# A nanobody against a SWIM zinc finger protein

The target is a SWIM zinc finger family protein from an unclassified Endozoicomonas, possibly one domain of it.

Target sequence: MHSLNPDLIDLFRAKTAQRGVDYFRRNKVISLELDDETGILSGQVKGSEGRVYLVDIELNPYPDDPAEDAVSGTCTCPIQFNCKHVCALMLRAEKHFGRGSN

Starting nanobody: EVQLVESGGGLVEAGGSLRLSCVASGLTFSRYAMAWFRQVPGQEREFVSHISWSGRITYYADSVKGRFTISRDNAKNAMYLQMNELKPDDTAVYYCAATSSRNYYPDELESYAFWGQGTQVTVSS

Predicted complex (target, then binder):
């Protein structure tokens, strides 16, 4: 389970994606793990206030229709679902795994 | 034809428990993320809980967190909502819903393409 869809930003609302890109660029993602058996992507993302949030993400496991990409992500932050921290983790995973990962 | 059929609603005393079921037909169930919503007359449908395709990722509205548990059995084309510690404020018609989703959020009605008919839950004090 290597590459993520390069259109990840379009899986989130524009405001969420904008904040997620900001967090990714500011290196707020501090850990990243892909469980090859379950396909769950997990990681830690720094929030405001010095907190560290735990994020778990499942991508649509049946991408036989490219138009049906979707994400189900949870976070321990107050927003809890498909928040900016989820977006940031996905962007880090795309950079880490999405191109020529060996 | 896609059909989602809820069952398990009824009358229960406050503090009691109910288990709702949603059985799906006419679709490949494992390809859909699912949710429960509820509606009180005169109000919009309110998000209750969401479950991912495999069931590994779940999400709950704050008002039910810790009391309700969503689950699914893809082999039976079914989703469930275990409701414990019920309160009068949980009285509503409960609907199951399936996404056809792209670029959607689980707590928004427009994320869901298919809906059941609803099952009434009434919690008496």

The site spans the target's strands around Glu58 and Ser72, the acidic loop between them, a helix and loop from Asp7 to Arg13, and the Gln80–Asn82 loop. Numbering is sequential along each chain, with no antibody scheme.

All structures and binding outcomes here are computed predictions, not measurements. Each trial modifies the template, the best design so far, and is compared with it. Replaced residues belong to the nanobody, and the partners they contact belong to the target.

## CDR3 and the CDR2 tip

Trial 1 changes Asn103, which hydrogen-bonds to the backbone of Asp10, to Tyr. Predicted affinity rises, and this becomes the template. The ring rests against Ala70, and the nanobody's Tyr104 gains a backbone hydrogen bond to Asn82. Burying more surface probably outweighs the lost bond.

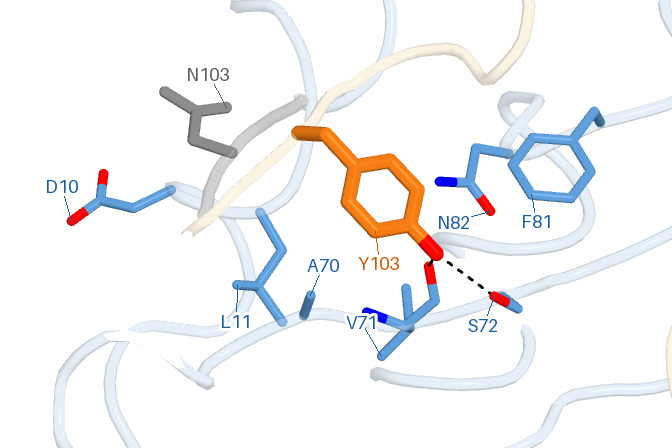
Asn103 to Tyr near Asp10, Ala70 and Asn82, with the old side chain gray, the new one orange and target residues blue. Each close-up shows one of several predicted models, with close polar atoms joined by dashes; only those that persist from model to model count as bonds in the text.

Trial 2 combines Arg56 to His with Arg102 to His. Arg56 lies against Thr38 and Ile40, while Arg102 only grazes the Asp7–Leu11 helix, Ala67 and Asp69. The pair is predicted to be beneficial and is kept. His56 retains the same partners, while His102 meets Leu11 and Glu68 and bonds to the Asp69 backbone. That closer fit may help, though neither replacement is tested alone.

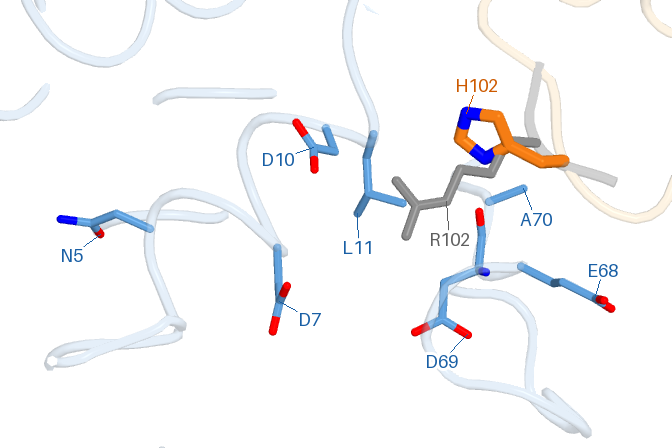
Arg102 to His, with Leu11, Glu68 and Asp69.

Trial 3 takes His102 from that setting to Tyr. This is predicted to destabilize the complex severely, so His stays. Tyr102 keeps only Leu11, and the nanobody's Tyr103 loses a hydrogen bond to Ser72. The longer, rigid ring may be unable to serve both the helix and the acidic loop.

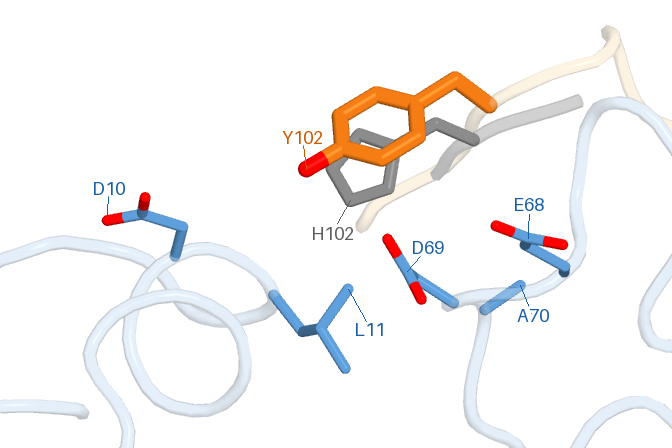
His102 to Tyr, beside Leu11, Glu68 and Asp69.

Trial 4 makes Ser54 to Tyr, Ile57 to Asn and Tyr103 to Met. Ser54 hydrogen-bonds to Glu58, Ile57 covers Ile40, Asp56 and Ser72, and Tyr103 touches Ala70 and bonds to Val71 and Ser72. Predicted affinity falls sharply, and the set is dropped. No reliable binding arrangement emerges, so the loss cannot be traced to one replacement.

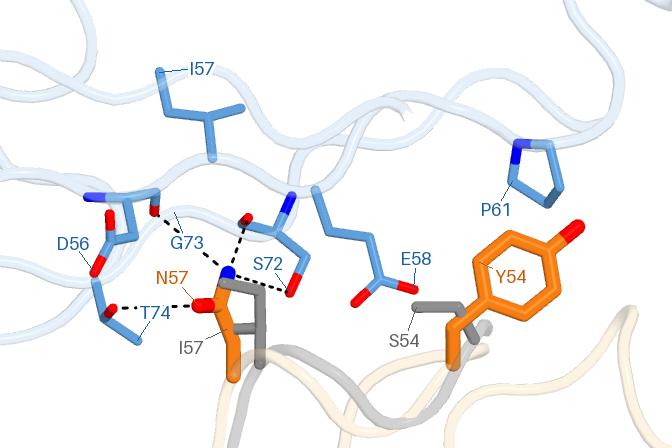
Ser54 to Tyr and Ile57 to Asn, near Asp56, Glu58 and Ser72.

Trial 5 changes Tyr105, which sits against Arg13 and Asn82 and hydrogen-bonds to Thr16, to Trp. The replacement is predicted to be strongly deleterious and is discarded. The nanobody again cannot be placed with confidence; perhaps the indole is too wide for this space.

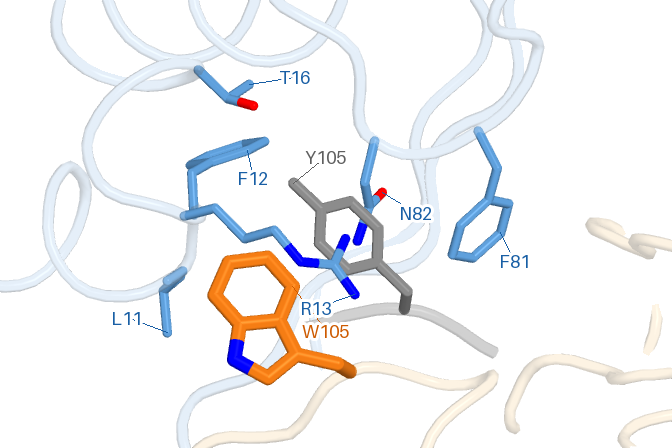
Tyr105 to Trp, among Arg13, Thr16 and Asn82.

## CDR1 and the central strands

Trial 6 changes Ser30, in glancing contact with Tyr62, to Asp. Predicted affinity falls, and Ser remains. Asp30 only brushes Pro61 and Tyr62, and the bond from the nanobody's Tyr103 to Ser72 disappears. A negative charge may be unwelcome beside an already acidic loop.

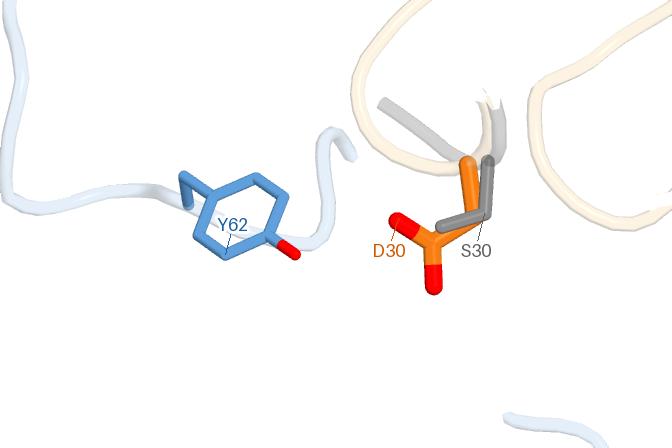
Ser30 to Asp, next to Tyr62.

Trial 7 changes Ala33, which has no lasting contact with the target, to Arg. The replacement is predicted to stabilize the complex and joins the template. Arg33 hydrogen-bonds to Ser72 and the Val71 backbone, apparently spanning a gap that Ala cannot. The nanobody's Tyr103 shifts from Ala70 to Leu11 and Phe12, and its His102 gives up the Asp69 backbone bond.

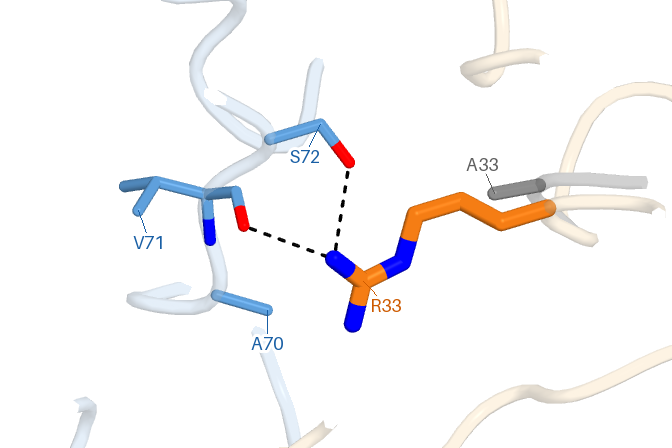
Ala33 to Arg, with Ala70, Val71 and Ser72.

## Around Glu58 and the acidic loop

Trial 8 makes Ser54 to Arg, His56 to Arg and His102 to Arg. Beforehand, Ser54 bonds to Glu58, His56 touches Ile40, and His102 touches Leu11 and bonds to Asp69. Together they are predicted to be beneficial, and all are carried forward.

Arg54 keeps a backbone bond to Glu58 and reaches Pro61. Arg56 spans Thr38, Ile40 and Glu58, adding a backbone bond to the last. Arg102, marginal at the start, now forms a salt bridge with Asp69 and bonds to the Asp7 backbone. The nanobody's Ser30 also gains a backbone bond to Tyr62. Positive charge plausibly suits this acidic surface, but the individual contributions are unresolved.

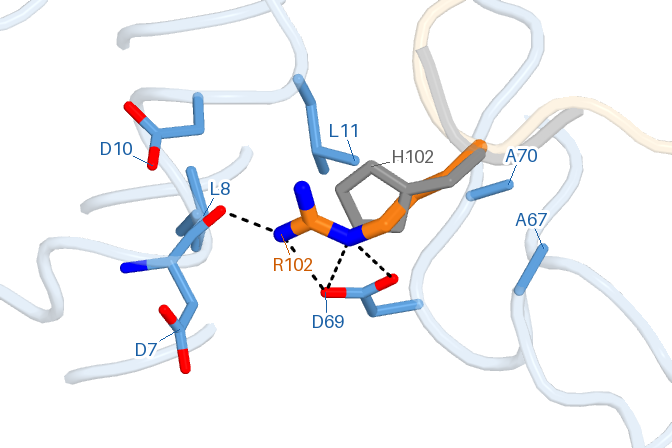
His102 to Arg, among Asp7, Leu11, Ala67 and Asp69.

Trial 9 changes Arg54, on Glu58 and Pro61, to Trp. The predicted effect is neutral, and the template stands. Trp preserves both contacts and bonds to Tyr62, while the nanobody's Ser30 loses its backbone bond there. Charge at position 54 therefore seems dispensable.

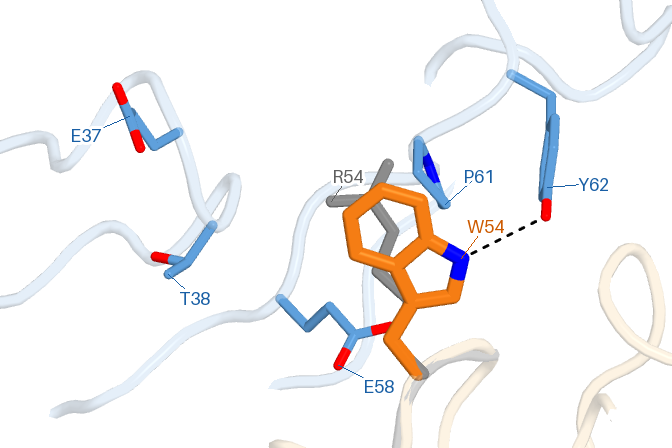
Arg54 to Trp, near Glu58, Pro61 and Tyr62.

Trial 10 changes Ser100, at the fringe of Ala67, to Lys. Predicted affinity hardly moves, so Ser is retained. Lys100 only skims Asp65 and Ala67, suggesting that an added charge without a firm partner contributes little.

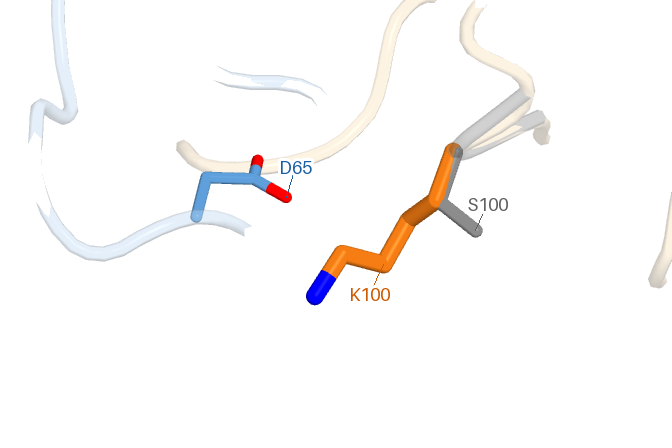
Ser100 to Lys, near Asp65.

Trial 11 changes Arg31, which leans on Tyr62 and forms a salt bridge with Asp64, to Lys. This is predicted to destabilize the complex greatly and is not adopted. Lys31 still touches Tyr62 but pairs with Asp65 instead. Elsewhere the nanobody's His50 loses Ser72 and its Trp53 loses Val71. Despite the conserved charge, switching partners may disturb the fit against the strand.

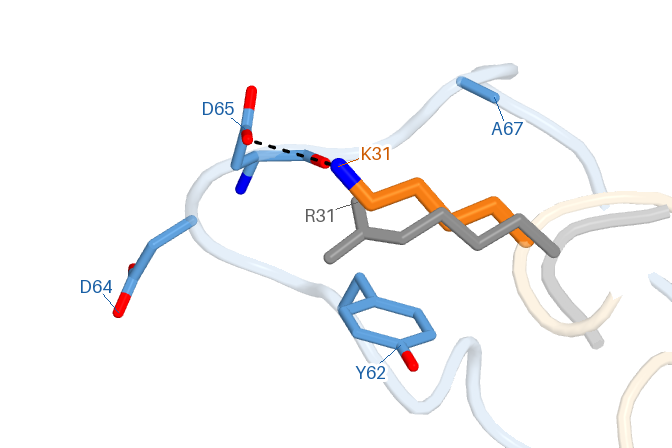
Arg31 to Lys, with Tyr62, Asp64 and Asp65.

Trial 12 changes Arg33, bonded to Val71 and Ser72, to Gly. Predicted affinity drops steeply, and Arg stays. Gly makes no sustained contact, and the nanobody's His50 also releases Ser72. As with Ala, the residue appears too short to reach the strand.

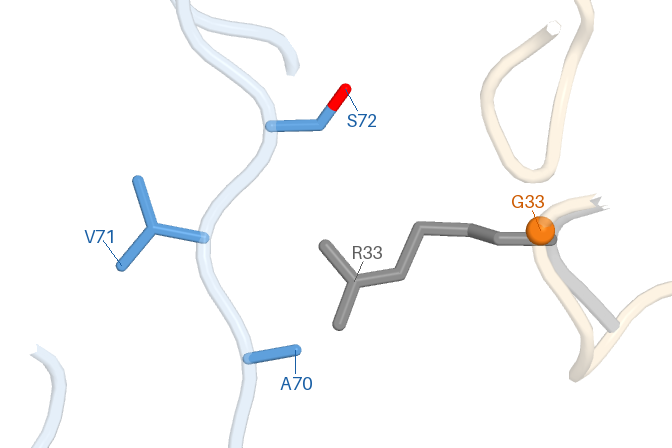
Arg33 to Gly, opposite Val71 and Ser72.

## CDR2 and its neighbors

Trial 13 pairs Trp53 to Arg with Arg54 to Ser. Trp53 lies across Glu58 through Tyr62, Ala70 and Val71, with Arg54 alongside on Glu58 and Pro61. The combination is predicted to be highly deleterious and is set aside. Arg53 finds a salt bridge with Asp65 but abandons Leu59, Asn60, Ala70 and Val71. Losing the broad indole is the likelier cause, since earlier templates carry Ser54, though this is not isolated.

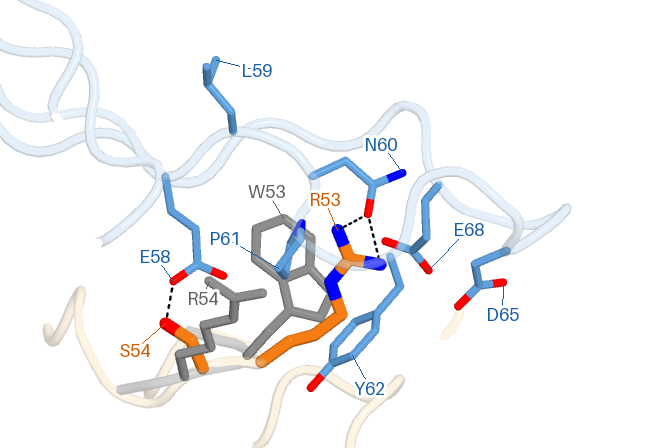
Trp53 to Arg and Arg54 to Ser, along Glu58, Pro61, Tyr62 and Asp65.

Trial 14 makes Gly55 to Asn, Thr58 to Ser and Tyr103 to Trp. Gly55 and Thr58 lightly touch Glu58 and Thr74, respectively, while Tyr103 nestles against Leu11, Phe12 and Arg13. A large fall in predicted affinity leaves the template unchanged. Asn55 has no steady partner, Ser58 stays peripheral, and Trp103 only grazes the target. Poorer ring packing or a CDR2 turn strained by losing Gly could each contribute.

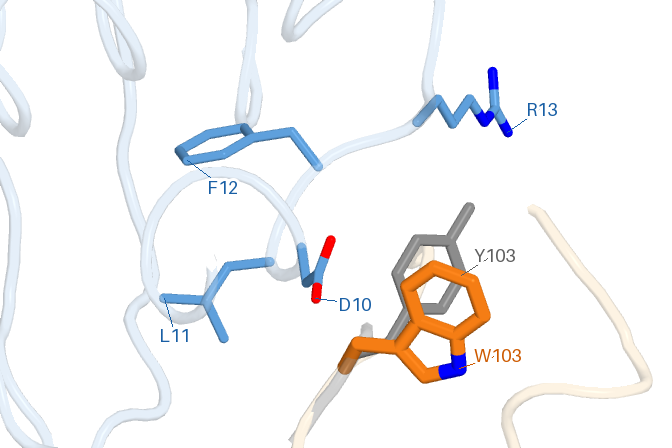
Tyr103 to Trp, beside Leu11, Phe12 and Arg13.

Trial 15 combines Ser52 to Asn with Arg54 to Gln. Both original residues bond to Glu58, and Arg54 also touches Pro61. The pair is predicted to destabilize the complex substantially and is dropped. Asn52 still bonds to Glu58 and Gln54 bonds to Tyr62, but the backbone bonds from nanobody positions 53 and 54 to Glu58 vanish. CDR2 may have eased away from the strand, through either replacement or both.

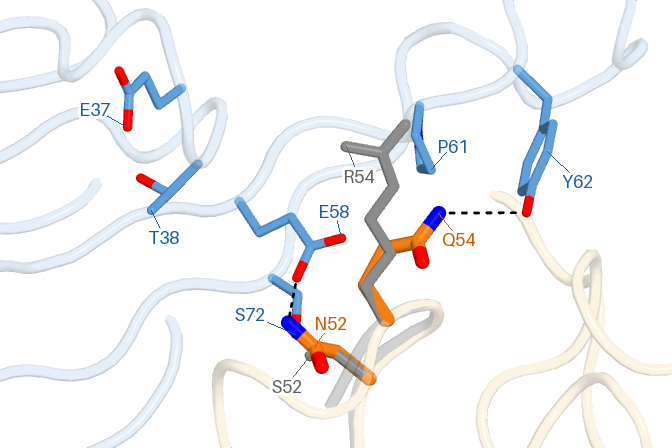
Ser52 to Asn and Arg54 to Gln, around Glu58, Pro61 and Tyr62.

Trial 16 changes Thr58, just within reach of Thr74, to Leu. It is predicted to be neutral, and Thr is kept. Leu is equally peripheral, which probably explains the indifference. The backbone bond from the nanobody's Ser30 to Tyr62 is lost with no evident cost.

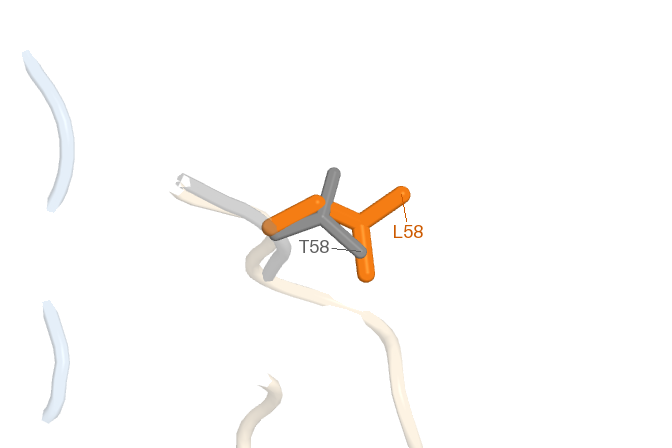
Thr58 to Leu, with no target residue close enough to be drawn.

## What the target wants

The best design is the template from trial 8, with a confidently modelled interface and far higher predicted affinity than the start. Its net replacements are Ala33 to Arg, Ser54 to Arg and Asn103 to Tyr.

Final nanobody: EVQLVESGGGLVEAGGSLRLSCVASGLTFSRYRMAWFRQVPGQEREFVSHISWRGRITYYADSVKGRFTISRDNAKNAMYLQMNELKPDDTAVYYCAATSSRYYYPDELESYAFWGQGTQVTVSS

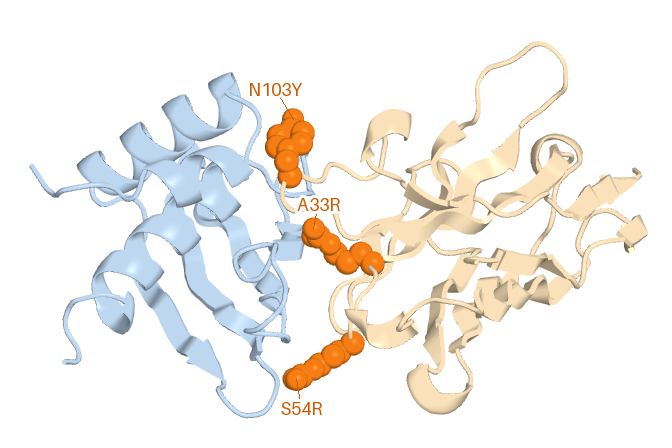
The final complex, with the target pale blue, the nanobody pale orange and side chains that differ from the start as orange spheres.

The predictions favor a CDR2 held closely against the target's Glu58, with small Ser52, broad aromatic Trp53 and hydrophobic Ile57, although these are only varied in combinations. They favor a long hydrogen-bond donor, Arg33, for the target's Val71 and Ser72, and Arg31 and Arg102 paired with its Asp64 and Asp69. In CDR3, Tyr103 and Tyr105 suit the target's Leu11–Arg13 patch. The nanobody's untested contacts, including Tyr59 on Gln80 and Phe81 and Glu108 with Arg13, complete the interface.

Nanobody position 54 accepts Arg or Trp, and the replacements tried singly at 58 and 100 matter little. The predictions argue against Asp at 30, Lys at 31, a tiny residue at 33, Tyr at 102 and Trp at 105. Positive charge and bulk appear useful only where they reach a partner without displacing neighboring contacts.